# Nanobody design against a Terrisporobacter carboxypeptidase-like regulatory domain

The target is a carboxypeptidase-like regulatory domain-containing protein from Terrisporobacter, and the sequence used here may be a single domain of it. The binder is a nanobody (VHH) of 118 residues.

Target sequence: MSNNPTLITGTITDENNKYVSKAVIQLVQIDKNLNIITDLGFTLSDINGKYQFVIDAYSDMFYEFTIFPPLQA

Starting nanobody: QVQLVETGGGLVQPGGSLKLSCAASGSISYILSSGWYRQAPGKQRELVATMFGGGRTNSEDSVKGRFTISRDNAKNTVYLQMNSLKPEDTAVYYCNALIYSDGIGDYWGQGTQVTVSS

Predicted starting complex, target first:
Amino acid sequence: MSNNPTLITGTITDENNKYVSKAVIQLVQIDKNLNIITDLGFTLSDINGKYQFVIDAYSDMFYEFTIFPPLQA
Amino acid sequence: QVQLVETGGGLVQPGGSLKLSCAASGSISYILSSGWYRQAPGKQRELVATMFGGGRTNSEDSVKGRFTISRDNAKNTVYLQMNSLKPEDTAVYYCNALIYSDGIGDYWGQGTQVTVSS
Repeated sequence: MSNNPTLITGTITDENNKYVSKAVIQLVQIDKNLNIITDLGFTLSDINGKYQFVIDAYSDMFYEFTIFPPLQA
Repeated sequence: QVQLVETGGGLVQPGGSLKLSCAASGSISYILSSGWYRQAPGKQRELVATMFGGGRTNSEDSVKGRFTISRDNAKNTVYLQMNSLKPEDTAVYYCNALIYSDGIGDYWGQGTQVTVSS
């Protein structure tokens, strides 16, 4: 059985539409039937505010993102 | 130079309660996810409970309804409330956390002994 990987991308901007780099994005997979949550990982937004995940996505699962602001220097 | 320190372990009778604390010290900004593991003598370390960055939690079936993971972000502390303790809960309990400080790092405490004995 083969799965096609799914590319998930996004862009983090502030209220002035400026790119936000070094935000942390966490992705979790939720199986609502079994009440199981799986950590799919963390990534950081780049200088253009972009982030991505490459995952095996399933139609019977839910996916939730949590965004943490960048660290202050 | 982030450190995790567990406290709150000890000897307790069956049916009793303990609250474990895991305090993160050093230069940290966020606890991104955290969890509690335990290891009984002669057994493999097993996951007990997890808290994800968004606040969702999982618990192992054997402790579900008895153990509750929580956190206090102002104190950079994660807790495990352990109720209705049984002798099979006897183990060294370890906290684990993924922490954003000068990057994202995975940290473990030294462990705290919990002994449930009549």

The site is a face of strands with an adjoining loop. On the target's strands, hydrophobic V24, V28, I30, I37, F42, L44 and F68 lie among polar Q26 and acidic D39 and E64, while the loop supplies P69 and L71. The nanobody starts with Y30 and L32 of CDR1 around F68, CDR2 across the region of I37, and CDR3 over V24 and F42. Its numbering is sequential and follows no antibody scheme.

Every structure and binding outcome here is computed, and none is measured. Each mutant is built on the best design so far, called the reference, and compared with it.

## G54S and G105A

G54S with G105A is predicted to bind more strongly than the reference. In CDR2, G54 only grazes the target's Q26 and T66, whereas serine hydrogen-bonds to the target's E64. A small hydroxyl is a natural partner for a carboxylate. Position 105, in CDR3, makes no lasting contact as either glycine or alanine.

The new bond is a possible explanation, but alanine could also help by limiting the loop's flexibility, and this mutant cannot separate the effects. Both swaps enter the reference.

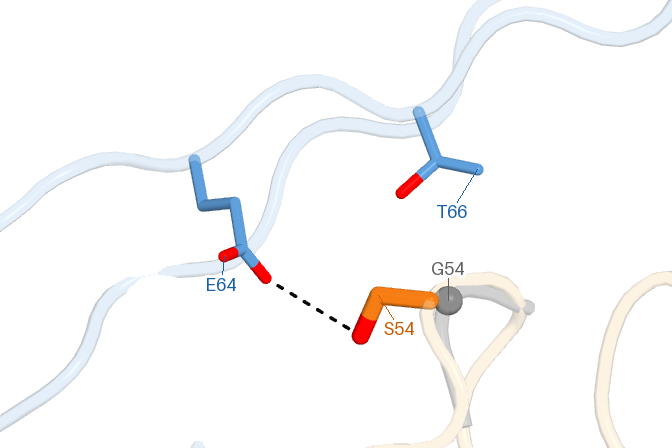
G54S with the target's E64 and T66, showing the old side chain in gray, the new one in orange and target residues in blue. Throughout, dashed lines are the polar contacts of just the one model drawn; the discussion ignores those that don't recur across predictions.

## G53S

According to the prediction, the G53S mutant binds the target less well than the reference. G53 in CDR2 hydrogen-bonds through its backbone to the target's Q26. With serine there, the nanobody cannot be placed reliably, so there are no new contacts to interpret. Glycine allows close approach and unusual backbone angles, and the loop may depend on either. G53 stays.

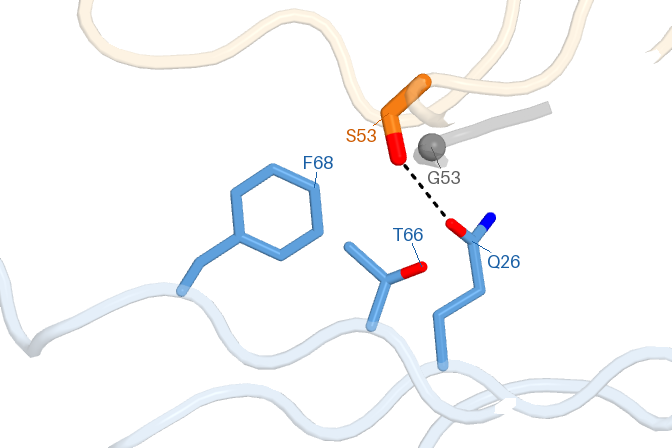
G53S with the target's Q26, T66 and F68.

## S101Y

The binding outlook for S101Y is likely neutral. S101 in CDR3 only brushes the target's L71, and tyrosine does the same. The ring offers more surface but finds no steady partner in this setting, which probably explains why little changes. The swap is not kept.

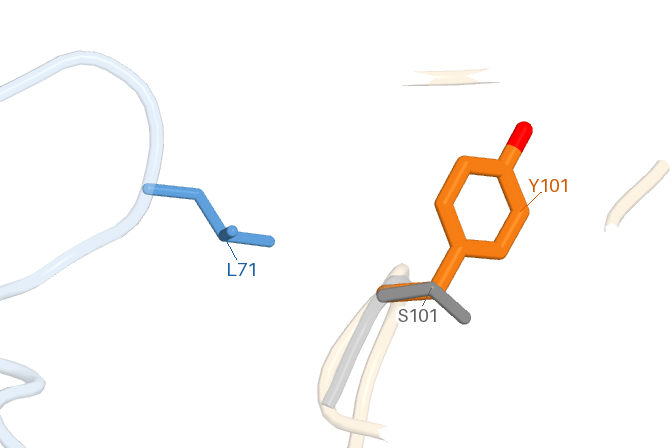
S101Y with the target's L71.

## N58Y

If N58Y is tested, it is expected to come out behind the reference. N58 in CDR2 rests against the target's I37 and hydrogen-bonds to its backbone. Tyrosine gives this up and lies against the target's N35 and I36.

Elsewhere, the binder's S29 reaches L71, I104 reaches F42 and L32 gains a backbone bond to Q26, while L32 leaves F42 and Y100 leaves L44. The likely lesson is that a short amide suits the exposed backbone of this strand better than a long ring does. N58 stays.

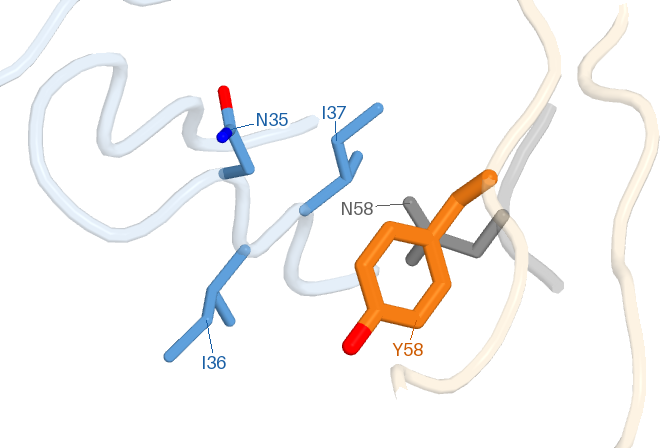
N58Y with the target's N35, I36 and I37.

## S29T

S29T and the reference are equivalent in predicted binding. S29 in CDR1 is at the edge of the target's L71, and threonine, with its extra methyl group, settles against it.

The binder's L32 and S33 also gain hydrogen bonds to Q26, and I104 meets F42. In exchange, Y30 loses L71, L32 loses F42 and Y100 loses L44. Contacts appear to be redistributed without net benefit, and the reference is unchanged.

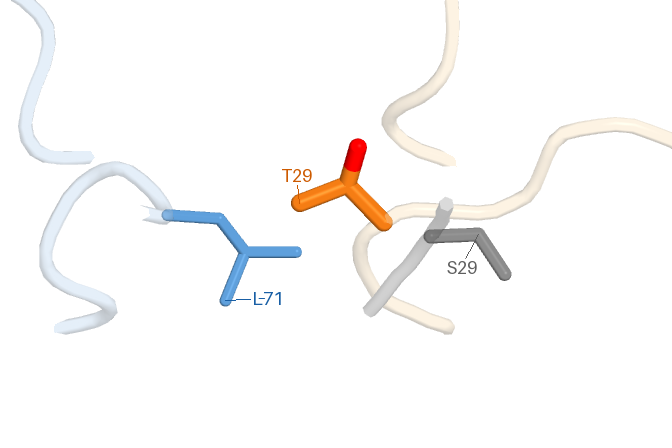
S29T with the target's L71.

## S54N and N58Y

The prediction has the S54N and N58Y mutant binding far worse than the reference. These CDR2 swaps replace the serine bonded to the target's E64 and the asparagine bonded to the backbone of I37. No dependable model of the complex emerges.

N58Y alone is already unfavorable, though less severely. Asparagine at 54 may add strain by being too long for the serine's place, but it is not examined on its own. Neither swap is kept.

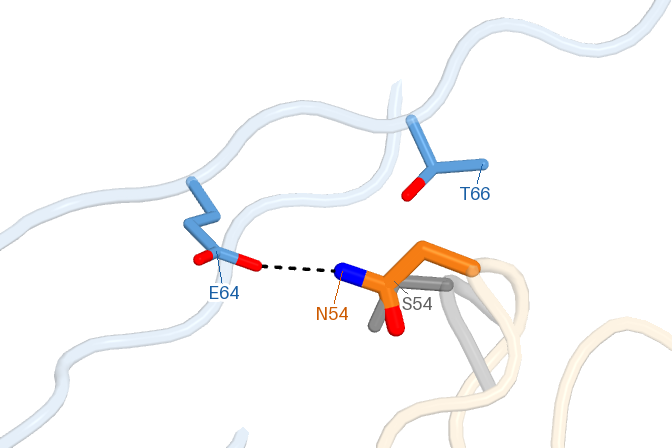
S54N with the target's E64 and T66.

## Y30L and F52G

For Y30L with F52G, the predicted binding outlook is strongly negative. In the reference, Y30 of CDR1 lies against the target's F68, P69 and L71 and hydrogen-bonds to the backbone of P69 and P70. F52 of CDR2 covers the target's V28, I37 and D39.

Leucine cannot make the tyrosine's hydroxyl bonds, and glycine removes the phenyl ring with nothing in its place. The mutant has no trustworthy binding position, plausibly because separate anchors are weakened together. The share due to each swap is unknown, and both aromatics stay.

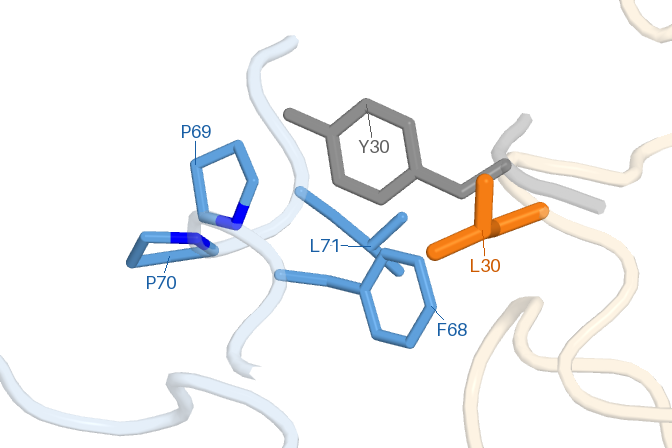
Y30L with the target's F68, P69, P70 and L71.

## F52M and T57I

F52M with T57I should, by the prediction, finish behind the reference. Methionine at 52 keeps the contacts with the target's V28 and D39 but loses I37. Position 57, also in CDR2, only skims I37 as either threonine or isoleucine.

A flexible chain probably covers this patch less completely than a flat ring does, although T57I could contribute by affecting the loop. Both swaps are dropped.

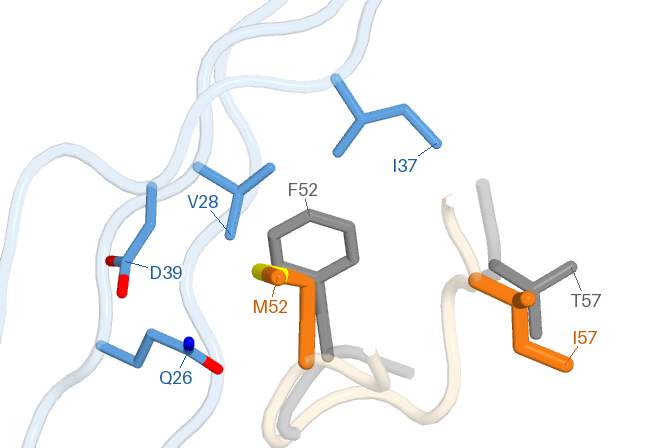
F52M and T57I with the target's Q26, V28, I37 and D39.

## G53L and Y100N

Against the reference, G53L with Y100N is much weaker in predicted binding. Leucine adds bulk where the binder's G53 backbone meets the target's Q26. Asparagine replaces Y100 of CDR3, which contacts the target's V24, L44 and L71 and hydrogen-bonds to the backbone of K22.

The model finds no convincing arrangement for this mutant. Since even serine is unfavorable at 53, leucine could account for the result, which leaves the effect of Y100N open. The reference stays as it is.

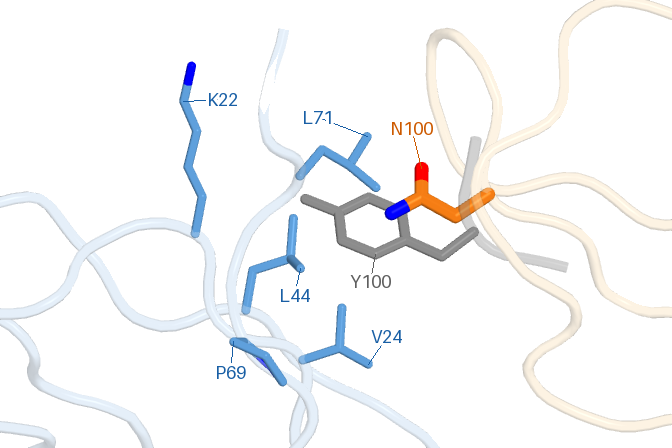
Y100N with the target's K22, V24, L44, P69 and L71.

## L32Y and N58S

According to the prediction, the L32Y and N58S mutant binds much less well than the reference. L32 in CDR1 sits among the target's V24, F42 and F68, a hydrophobic cluster where a larger ring with a hydroxyl may not fit. Serine at 58 may be too short to reproduce the asparagine's bond to the backbone of the target's I37.

The placement of this mutant is too uncertain to check either idea, and neither swap is carried forward.

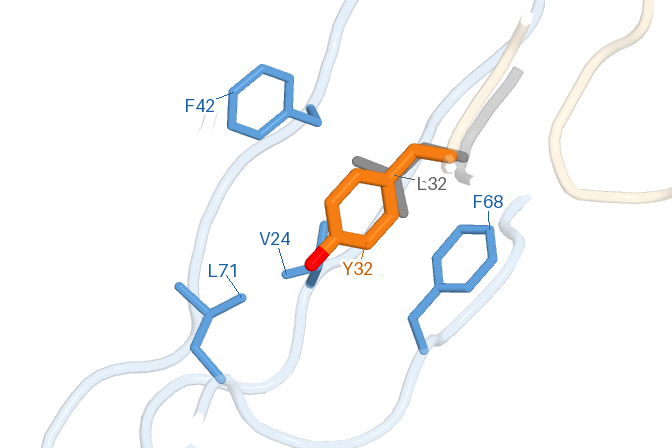
L32Y with the target's V24, F42, F68 and L71.

## Y100A

The predicted binding outlook for Y100A is strongly positive. Alanine gives up the tyrosine's bond to the target's K22 backbone and its contacts with V24 and L44, retaining only a glancing touch on L71. Meanwhile, the binder's L32 backbone and S33 gain hydrogen bonds to Q26, I104 meets F42, and Y30 loses L71.

These contacts do not fully explain the gain, because S29T picks up the same ones without benefit. Perhaps the bulky tyrosine keeps the neighboring loops from seating well. A residue can make many contacts and still be a poor choice. Y100A joins G54S and G105A in the reference.

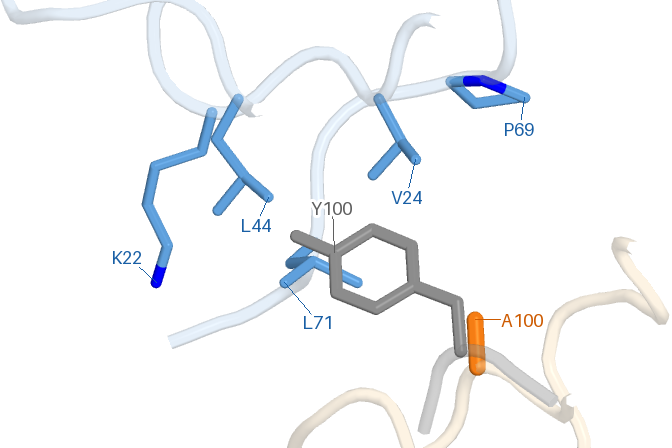
Y100A with the target's K22, V24, L44, P69 and L71.

## L32F and S54A

If L32F with S54A is tested, it is expected to land far behind the reference. Phenylalanine at 32 still meets the target's F42 and F68 but loses V24 and the backbone bond to Q26. Alanine at 54 rests on the target's T66 and cannot hydrogen-bond to E64.

Both mutants with a ring at 32 fare badly, suggesting that leucine's shape suits the cluster, though each carries a second swap. L32 and S54 stay.

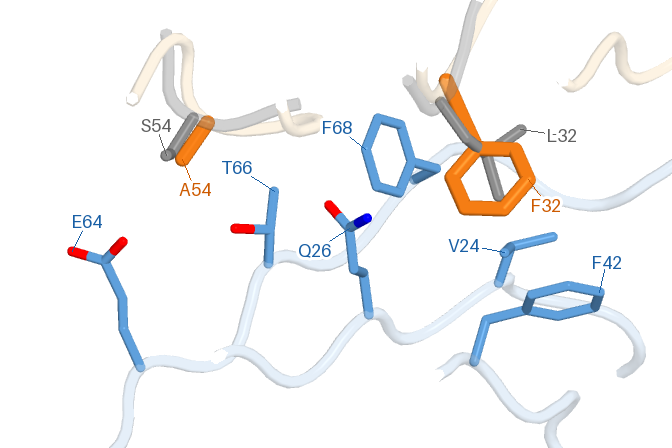
L32F and S54A with the target's V24, Q26, F42, E64, T66 and F68.

## G53L

G53L alone is far weaker than the reference in predicted binding. The glycine's backbone bond to the target's Q26 gives way to a complex that cannot be modelled with confidence. Leucine is enough to cause this, probably through crowding or backbone strain, so the earlier G53L and Y100N result need not reflect position 100 at all. The swap is not kept.

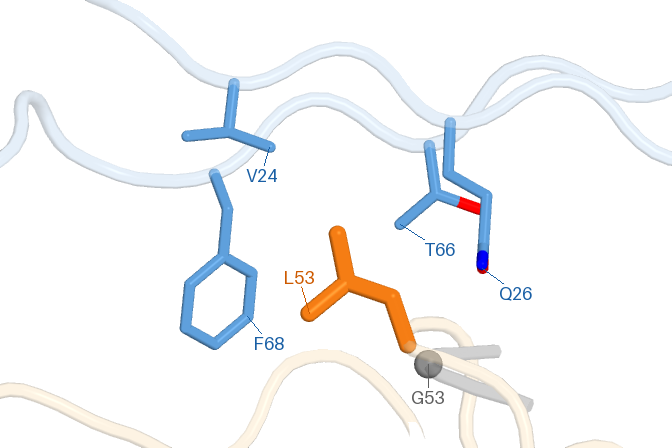
G53L with the target's V24, Q26, T66 and F68.

## G53N and L98Q

The prediction has the G53N and L98Q mutant binding worse than the reference. Asparagine at 53 leans on the target's F68 and loses the backbone bond to Q26. Glutamine at 98, in CDR3, still contacts the target's F42, although it is a more polar partner than leucine for that ring. The binder's L32 also loses V24, and S33 loses its bond to Q26.

A side chain can thus be accommodated at 53, but apparently at the expense of the bonding around Q26. The contribution of L98Q is unresolved, and both swaps are dropped.

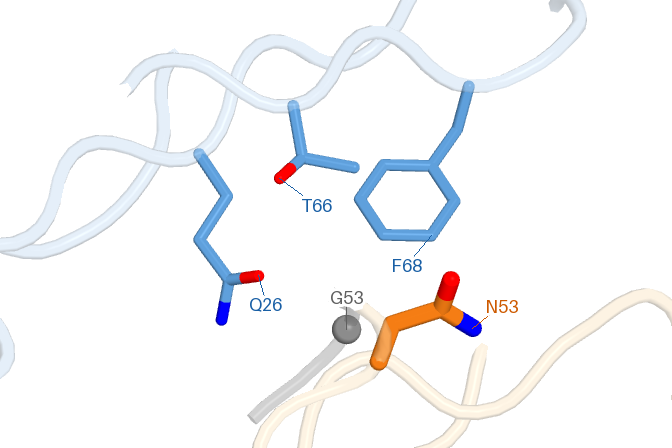
G53N with the target's Q26, T66 and F68.

## S54G

The binding outlook for S54G is likely neutral. Returning to glycine removes the hydrogen bond to the target's E64 and leaves only faint contact with Q26 and T66.

That bond therefore seems dispensable in the present reference, perhaps because the binder's R56 also engages E64. This cautions against crediting serine alone for the G54S and G105A gain, or blaming the missing bond for the L32F and S54A loss. S54 stays.

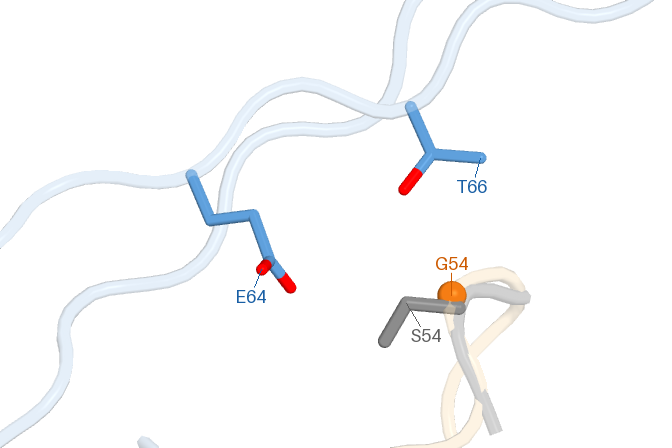
S54G with the target's E64 and T66.

## S33K and S101Y

S33K with S101Y is expected to come out ahead of the reference. In CDR1, S33 hydrogen-bonds to the target's Q26, whereas lysine reaches the target's D39 and forms a salt bridge. In CDR3, S101 has no steady contact, whereas tyrosine lies against the target's Q72 and makes a backbone-to-backbone hydrogen bond with it. The binder's S29 also bonds to Q72, and D102 rests against it.

The charge pairing and the added hold on the target's loop are both plausible sources of the gain. S101Y alone is neutral in an earlier reference, but that one still has Y100, so S33K cannot take sole credit. Both swaps are kept.

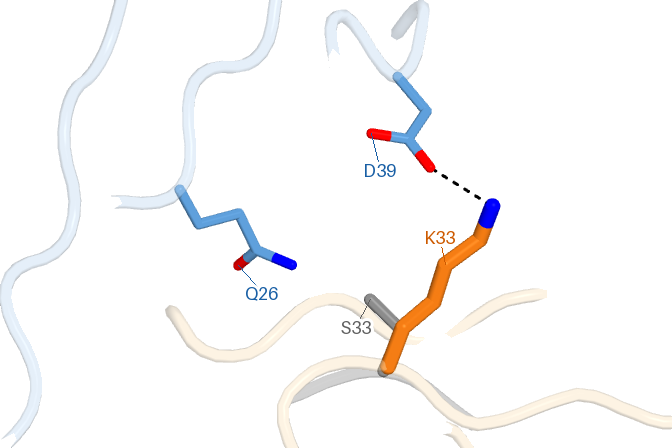
S33K with the target's Q26 and D39.

## The final design

The best design overall carries S33K, G54S, Y100A, S101Y and G105A. It is predicted to bind far better than the starting nanobody, and its interface is modelled with confidence.

Final nanobody: QVQLVETGGGLVQPGGSLKLSCAASGSISYILKSGWYRQAPGKQRELVATMFGSGRTNSEDSVKGRFTISRDNAKNTVYLQMNSLKPEDTAVYYCNALIAYDGIADYWGQGTQVTVSS

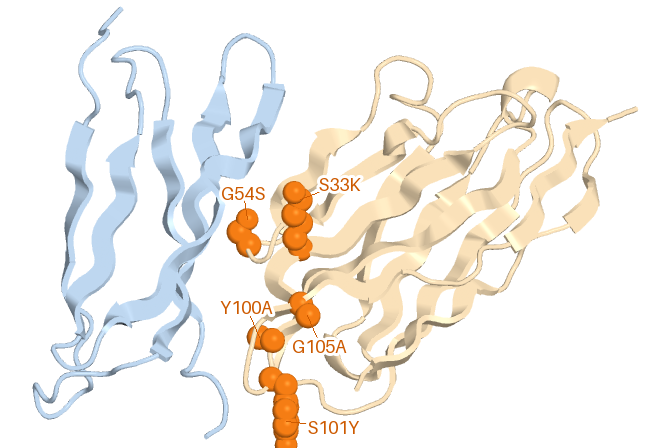
The final complex, with the target in pale blue, the binder in pale orange and side chains that differ from the start as orange spheres.

## What this target wants

The predictions favor well-fitted hydrophobic side chains over the target's V24, F42 and F68, supplied by the binder's L32, L98 and I104. They also favor keeping Y30 against F68 and P69, and F52 over V28 and I37. The evidence for positions 30, 32, 52 and 98 comes from paired swaps, and I104 is never varied.

Around this core, the favored arrangement has glycine at 53 for backbone bonding to the target's Q26 and asparagine at 58 for the backbone of I37. The binder's K33 and R56 offer positive charge to D39 and E64, while Y101 lies along Q72. Position 100 does much better as alanine than as tyrosine. Serine or glycine serves at 54, and serine or threonine at 29.

The predictions argue against a side chain at 53, tyrosine at 58 or 100 and, less certainly, a ring at 32 or the loss of the aromatics at 30 and 52.